The target is a SUI1 domain-containing protein from Stramenopiles, possibly just one domain of the full protein. Its binding site joins two helical stretches to neighbouring loops and mixes acidic, basic and nonpolar side chains. The binder is a 115-residue nanobody, numbered sequentially along the chain rather than by an antibody scheme.

Target sequence: MAVNDIQNLVSYDAFADAEDVSTSSGDKVHVRVQQRNGRKCLTTVQGLASDLDLRRILKAFKQNFSCNGAIRKHKKMGFIIQLSGDQRLNIKRFVVEEEICVPSQIVMHGF

Starting nanobody: EVQLVESGGGLVQTGDSLRLSCAASGSDIAKYDLAWFRQAPGKQRELVARVETDGTTEYADFAKVRFTISRDTAKQTVYLQMSSLRPEDTAVYYCAVIKGYLIYWGQGTQVTVSS

Predicted structure:
Amino acid sequence: MAVNDIQNLVSYDAFADAEDVSTSSGDKVHVRVQQRNGRKCLTTVQGLASDLDLRRILKAFKQNFSCNGAIRKHKKMGFIIQLSGDQRLNIKRFVVEEEICVPSQIVMHGF
Amino acid sequence: EVQLVESGGGLVQTGDSLRLSCAASGSDIAKYDLAWFRQAPGKQRELVARVETDGTTEYADFAKVRFTISRDTAKQTVYLQMSSLRPEDTAVYYCAVIKGYLIYWGQGTQVTVSS
Repeated sequence: MAVNDIQNLVSYDAFADAEDVSTSSGDKVHVRVQQRNGRKCLTTVQGLASDLDLRRILKAFKQNFSCNGAIRKHKKMGFIIQLSGDQRLNIKRFVVEEEICVPSQIVMHGF
Repeated sequence: EVQLVESGGGLVQTGDSLRLSCAASGSDIAKYDLAWFRQAPGKQRELVARVETDGTTEYADFAKVRFTISRDTAKQTVYLQMSSLRPEDTAVYYCAVIKGYLIYWGQGTQVTVSS
């Protein structure tokens, strides 16, 4: 429970992400991990292009990473894919291999 | 290269029915998931209805009772039957073909529902 409150404050630091705005902040795909409780964590993917089928991508993530997941709709941040566990490396490999993203689009965030 | 052309939109009144059509060319739509999306002014484009290659359908909550997606693969046409239309259904409606992880859109057709 408290993890959500803490994570919202920390994971939302747009200045630390200062990928800025410079030319194509809307083109970046942000992969974040956040601790849910104890040793459990969630990985979120934000900013996938609007011409991508998020439902099919989520299905592929769940099958290939053997994890649970869901798509969340946020009024301001749009659609976000949430996955159980730390899936950062798996996500990066998959989206680059399947040509869903180019490596330069991907911004990996730690704890 | 797939090409999609929507038709059937227009101005209607609350409670009316309307059938949207989407002519597809350049690909056999039987091989792909098909969908209708809509985008109201100032809002994100959102799913209305989806039909998978095996016939499985999915509808947005607002569409579950009032809208029906269908397809005619012989005519390479996708349909959206809309009933009990409301002013909040006013939007540009887009036909879509989903190949791999990509969504291919048509030009869209405007639906305007007056009170």

Every structure and outcome here comes from computation, with no assay behind it. Each mutant is built on the best design so far, the incumbent, and compared with it. Mutations always belong to the nanobody.

The first mutant is Arg50Gln + Gly100Leu. Arg50, in CDR2, forms a salt bridge with target Asp53 and lies against target Arg55, close to the like charges of that residue and target Arg56. Gly100, in CDR3, makes a backbone hydrogen bond to target Arg56. For this variant, the interface is predicted to bind far worse. No reliable pose emerges, so neither mutation can be singled out.

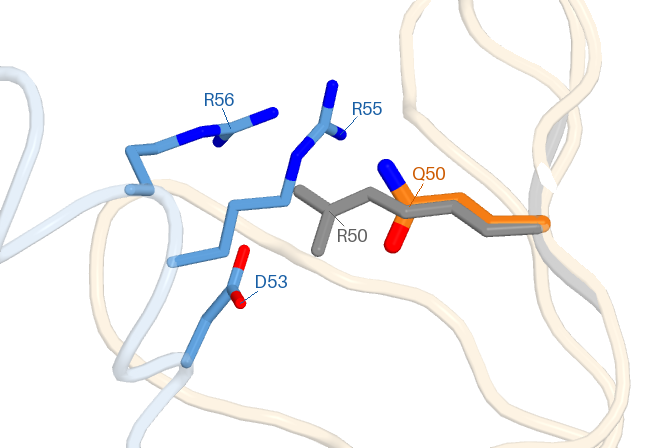
Arg50Gln is overlaid on the earlier pose near target Asp53, Arg55 and Arg56, with the old side chain gray, the new one orange and target residues blue. Here and below, any dashes link polar atoms that lie close in one sampled model; only those that persist from model to model count as bonds in the text.

Arg50Phe changes the same salt-bridging arginine by itself. Think of it as a large downgrade to predicted binding. Again the model cannot place the nanobody with confidence. The bridge to target Asp53 probably outweighs any repulsion from the nearby arginines.

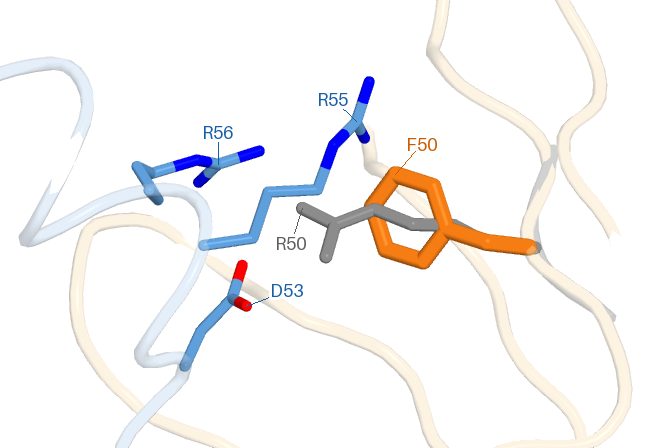
Arg50Phe is overlaid on the earlier pose beside target Asp53, Arg55 and Arg56.

Ile98Val + Ile103Leu alters two CDR3 residues. Ile98 rests on target Asp53, while Ile103 covers target Asp51, Leu52 and Asp53 and pairs backbone to backbone with Asp51. Predicted affinity is about level, and the incumbent stays. Leu103 keeps all these contacts and Val98 adds one with target Arg56, so similar aliphatic shapes seem to be tolerated.

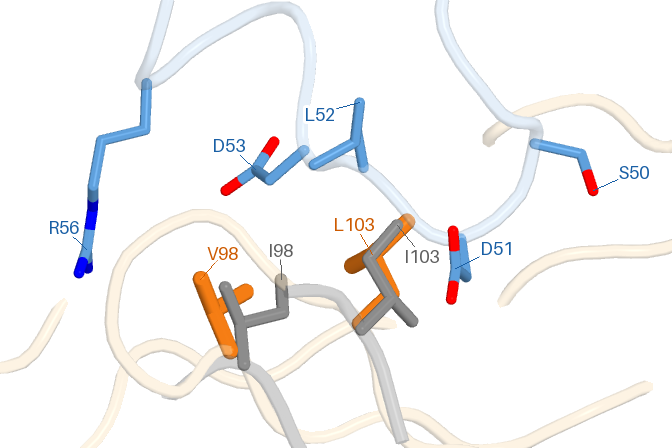
Ile98Val + Ile103Leu is shown with target Ser50 to Asp53 and Arg56.

In Leu102Met + Ile103Thr, both original residues lie against target Asp51 and Leu52, with Ile103 also reaching Asp53. The modelled interface binds worse. Met102 preserves the leucine's contacts, whereas Thr103 keeps only the backbone hydrogen bond. The smaller, more polar threonine is the likelier cause.

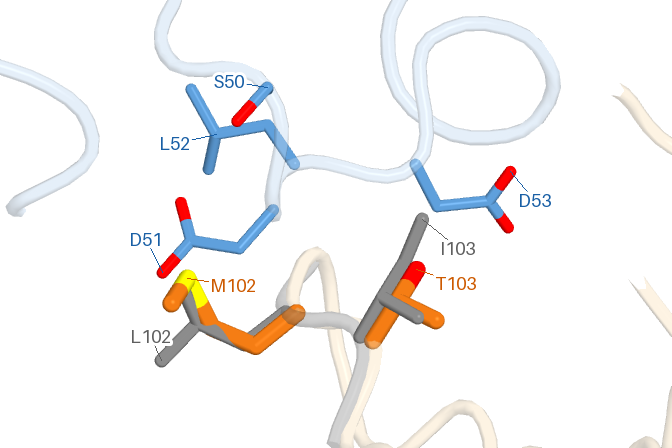
Leu102Met + Ile103Thr is shown against target Ser50 to Asp53.

Next is Glu52Arg + Tyr101Leu. Glu52 forms a salt bridge with target Arg55. Tyr101 pairs its backbone with target Asp53 and sets its ring in a pocket of target Arg56, Ile57, Ala60, Phe94, Glu98 and Ile100. Think of this pair as a severe downgrade to expected binding. It has no dependable pose, and either the reversed charge or the missing ring could be responsible.

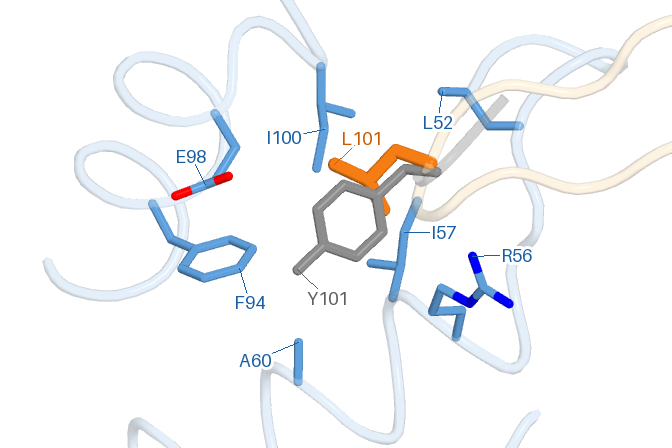
Tyr101Leu is overlaid on the earlier pose among target residues including Ile57, Ala60 and Phe94.

Gly100Phe adds a ring where only the backbone engages target Arg56. The result is a predicted loss of affinity. The hydrogen bond survives, so the contacts offer no explanation, although the loop may prefer a conformation that glycine adopts more easily.

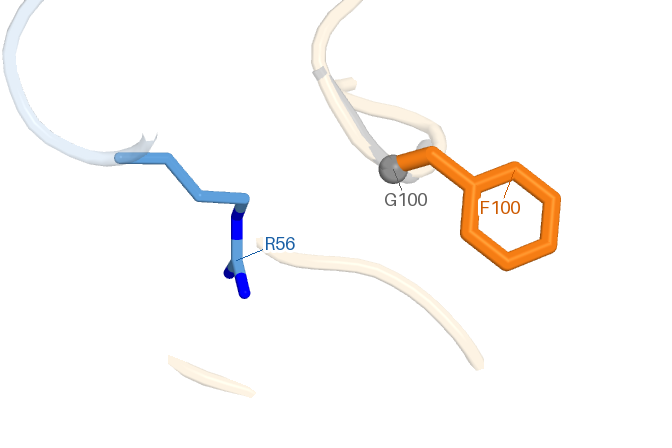
Gly100Phe is shown beside target Arg56.

Tyr101Trp + Leu102Arg changes the pocket tyrosine and the leucine lying on target Asp51 and Leu52. This interface is predicted to bind better, and the mutant becomes the incumbent. Trp101 retains the pocket contacts and adds a hydrogen bond to target Glu98, for which its indole NH is a natural donor. Arg102 forms a salt bridge with target Asp51 while still touching Leu52. Both suit the acidic surroundings, and the credit cannot be divided.

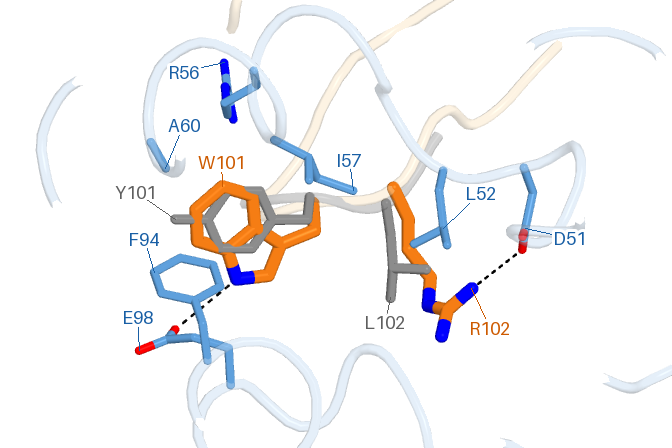
Tyr101Trp + Leu102Arg is shown with target residues including Asp51, Phe94 and Glu98.

Arg50Ser + Ile103Met replaces the bridge to target Asp53 and the isoleucine covering target Asp51 to Asp53. Think of it as a downgrade to modelled binding. Ser50 merely grazes target Arg55, and the nanobody's Glu58 stops packing against that arginine. Met103 keeps its backbone bond but lies only on target Asp53. Losses at either position could contribute.

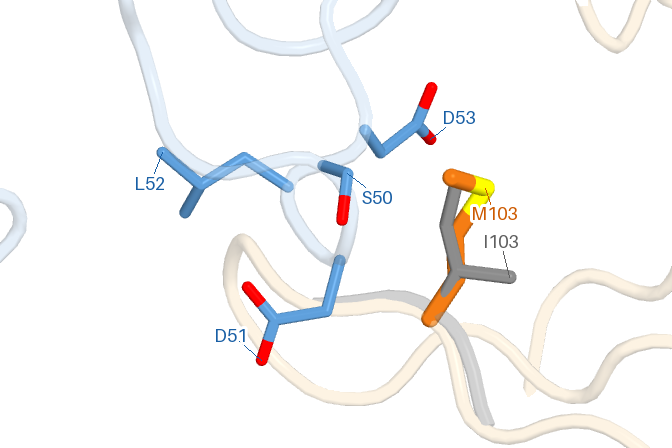
Ile103Met is shown against target Ser50 to Asp53.

Glu52Asn + Trp101Pro alters a partner of target Arg55 and the tryptophan in the pocket. Predicted affinity falls sharply, and no trustworthy pose is found. Asparagine has no charge, while proline lacks both a large ring and a backbone NH, so several interactions are plausibly lost together.

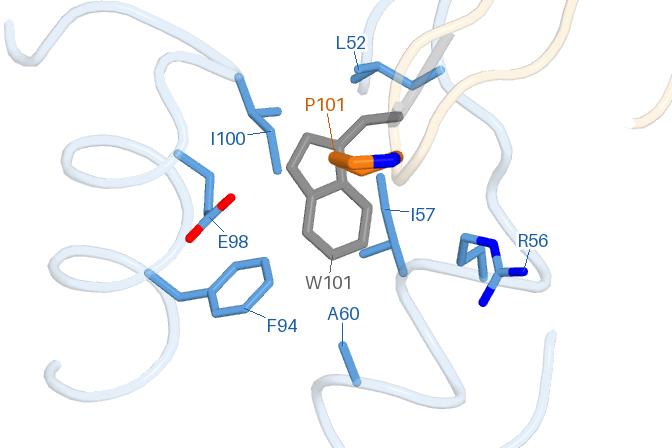
Trp101Pro is shown with target residues including Ile57, Phe94 and Glu98.

Asp33Tyr + Arg50Tyr changes two salt-bridging residues: Asp33 of CDR1 pairs with target Arg56, and Arg50 with target Asp53. The computed interface binds far worse. Both tyrosines settle against target Arg56, and Glu58 loses its packing on target Arg55. Aromatic contact appears to be a poor substitute for these charge pairs.

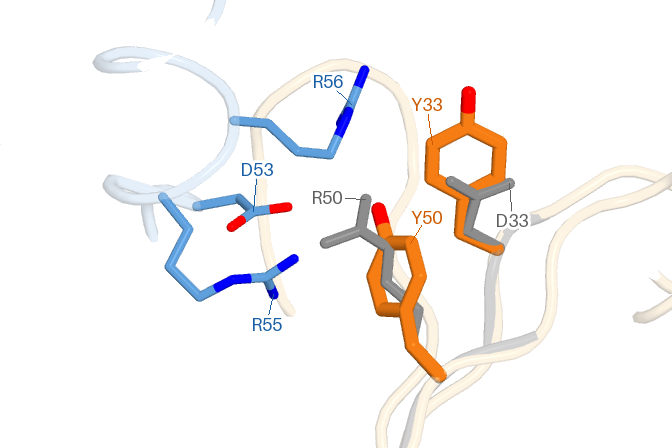
Asp33Tyr + Arg50Tyr is shown near target Asp53, Arg55 and Arg56, with the old binder overlaid on the new pose.

Ile103Phe acts alone on the residue spanning target Asp51 to Asp53. Think of it as an upgrade to predicted binding, which makes it the incumbent. Phe103 keeps the backbone bond and lies on target Leu52 and Asp53. Ile98 now reaches target Arg56, while Arg102 packs against target Asp51 and hydrogen-bonds to the backbone of target Ile100. The broad ring seems to help seat the whole loop.

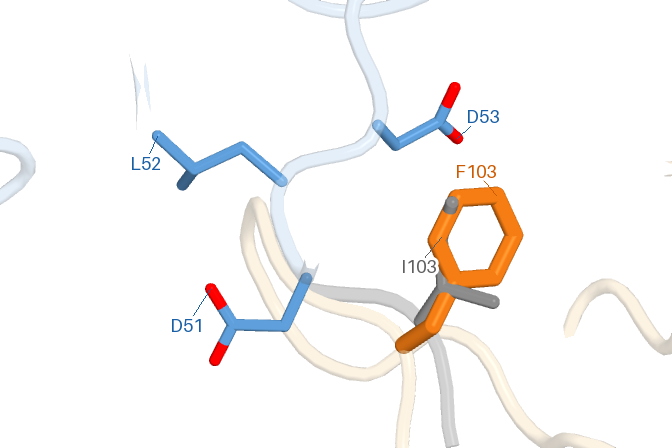
Ile103Phe is shown against target Asp51, Leu52 and Asp53.

Glu58Gly + Phe103Tyr modifies that ring along with a glutamate that both lies on target Arg55 and forms a salt bridge with it. The outcome is a loss in predicted affinity. Tyr103 keeps the ring's contacts and adds a hydrogen bond to target Asp53, but Gly58 makes no lasting contact. The missing acid is the stronger suspect, though the hydroxyl is not tested separately.

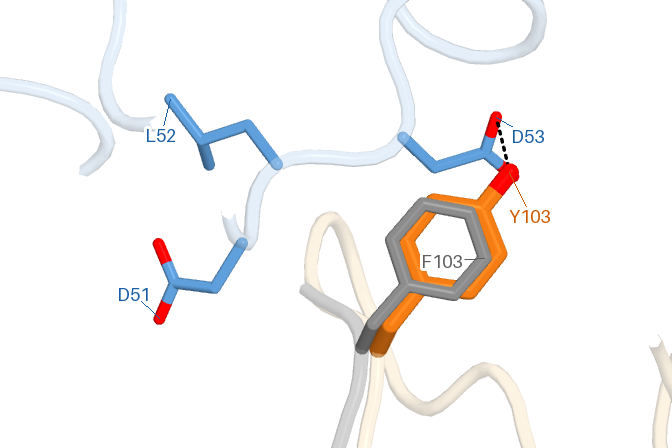
Phe103Tyr is shown against target Asp51, Leu52 and Asp53.

Phe103Thr swaps the ring on target Leu52 and Asp53 for a small polar side chain. This interface is expected to bind far worse. Only the backbone bond remains at position 103, and Ile98 loses touch with target Arg56. Backbone pairing apparently needs side-chain packing to support it.

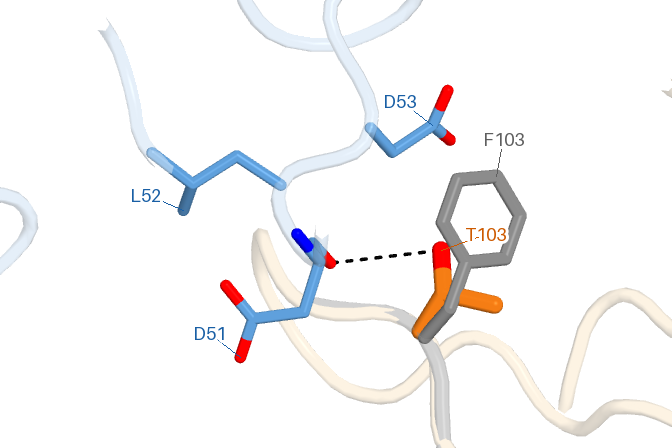
Phe103Thr is shown beside target Asp51, Leu52 and Asp53.

Glu58Asp + Arg102Ser shortens a partner of target Arg55 and the arginine that engages target Asp51, Leu52 and Ile100. Think of it as a downgrade to computed binding. Asp58 keeps its salt bridge but not its packing, and Ser102 only brushes target Asp51 to Asp53. More contacts disappear at 102, which probably accounts for more of the loss.

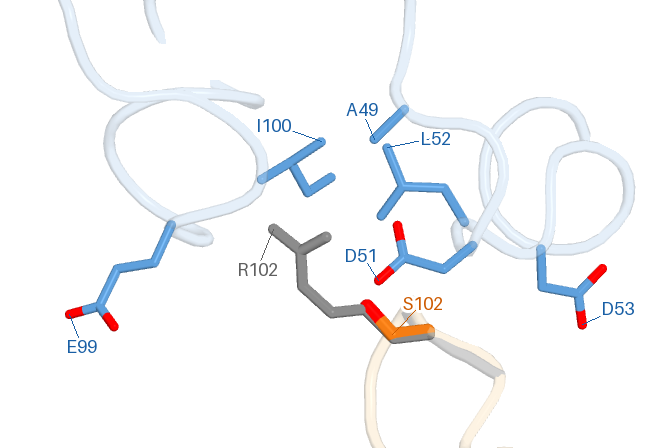
Arg102Ser is shown with target residues including Asp51, Leu52 and Ile100.

Phe103Met puts a flexible nonpolar chain in place of the ring on target Leu52 and Asp53. Predicted affinity drops. Met103 keeps the backbone bond and the Asp53 contact but misses Leu52, and the packing of Ile98 on target Arg56 and of Arg102 on target Asp51 goes too. Shape evidently matters here as well as hydrophobicity.

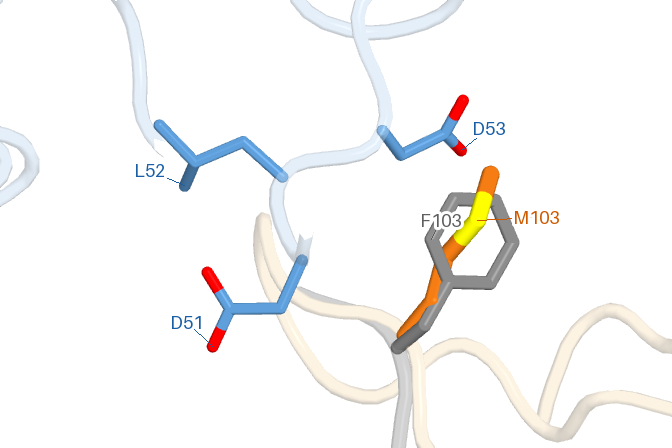
Phe103Met is shown against target Asp51, Leu52 and Asp53.

Asp33Tyr + Glu58Arg replaces the acids paired with target Arg56 and Arg55, respectively. The modelled interface binds much worse. Tyr33 rests on target Arg56, Arg58 finds no stable partner, and even the unchanged Glu52 loses its bridge to target Arg55. Removing two acids and adding a base likely spoils the match to this positive patch.

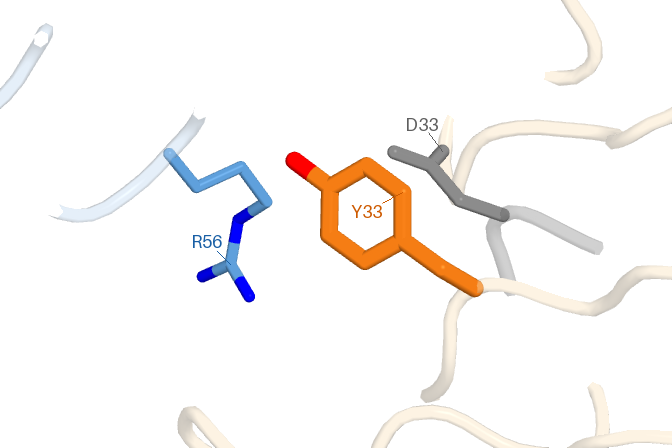
Asp33Tyr is shown beside target Arg56.

Glu52Tyr + Arg102Tyr changes the residues that form salt bridges with target Arg55 and Asp51, respectively. Think of it as a major downgrade to predicted binding. Tyr52 has no consistent contact, and Tyr102 keeps the arginine's packing and hydrogen bond without the bridge. Packing by Glu58, Ile98 and framework Trp105 is also lost, suggesting that the charge pairs help hold the wider interface in place.

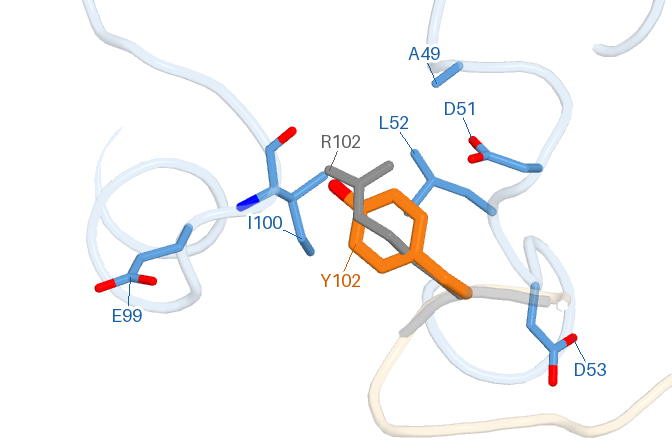
Arg102Tyr is shown with target residues including Asp51, Leu52 and Ile100.

Asp33Gln + Trp101Leu alters the acid facing target Arg56 and the ring in the pocket. A large loss of affinity is predicted, with no convincing pose. Leucine may underfill the pocket, but both mutants containing Leu101 also lose an acid, so its own cost is uncertain.

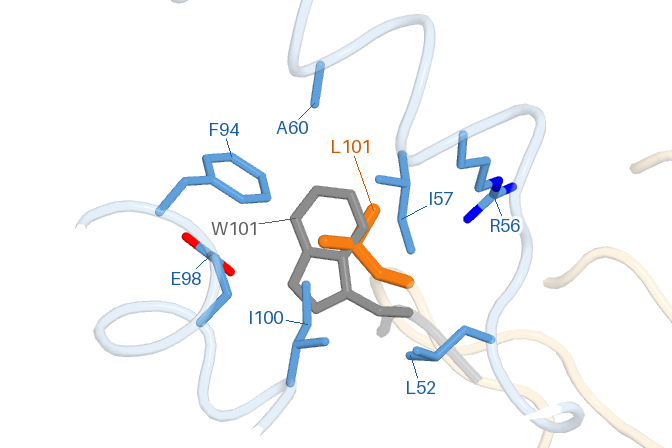
Trp101Leu is shown among target residues including Ile57, Phe94 and Glu98.

Glu52Asp + Lys99Ile shortens an acid paired with target Arg55 and replaces a CDR3 lysine that has no steady contact. The interface is predicted to bind better, and this mutant becomes the incumbent. Asp52 keeps the bridge, Ile99 has no steady contact either, and Glu58 loses its packing on target Arg55 while staying bridged to it. These contacts do not explain the gain, which could come from either mutation.

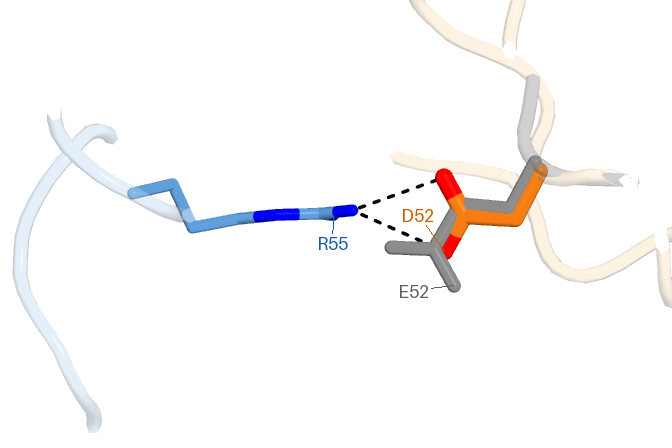
Glu52Asp is shown beside target Arg55.

The best design overall therefore carries Glu52Asp + Lys99Ile + Tyr101Trp + Leu102Arg + Ile103Phe. It is predicted to bind far better than the starting nanobody, and its interface is modelled with confidence.

Final nanobody: EVQLVESGGGLVQTGDSLRLSCAASGSDIAKYDLAWFRQAPGKQRELVARVDTDGTTEYADFAKVRFTISRDTAKQTVYLQMSSLRPEDTAVYYCAVIIGWRFYWGQGTQVTVSS

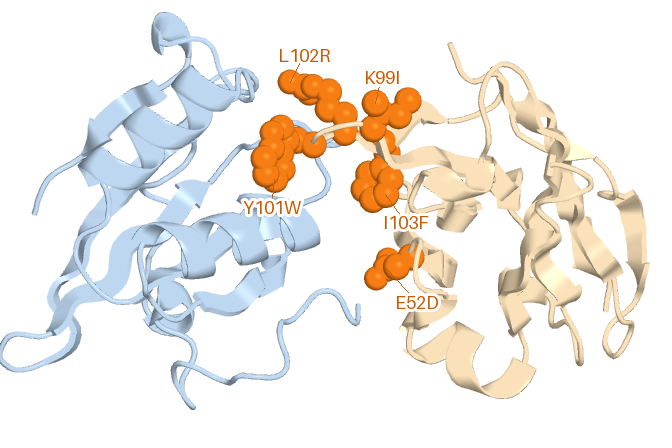
The final complex is shown with the target pale blue, the binder pale orange and the side chains that differ from the start as orange spheres.

The predictions favor a CDR3 that pairs its backbone with target Asp51 and Asp53 and backs that pairing with large side chains. They favor tryptophan at 101, filling the pocket by target Ile57, Ala60 and Phe94 and bonding to target Glu98, together with arginine at 102 facing target Asp51. At 103 they favor phenylalanine over target Leu52 and Asp53, and at 100 glycine in preference to a bulky ring.

Around this core, the predictions favor complementary charge: acids at 33, 52 and 58 for target Arg55 and Arg56, and arginine at 50 for target Asp53. Much of this evidence comes from double mutants, but every mutant that neutralizes or reverses one of these charges is predicted to bind worse. Avoid trading these salt bridges for aromatic contact, shrinking the side chains at 101 or 102, or placing threonine or methionine at 103.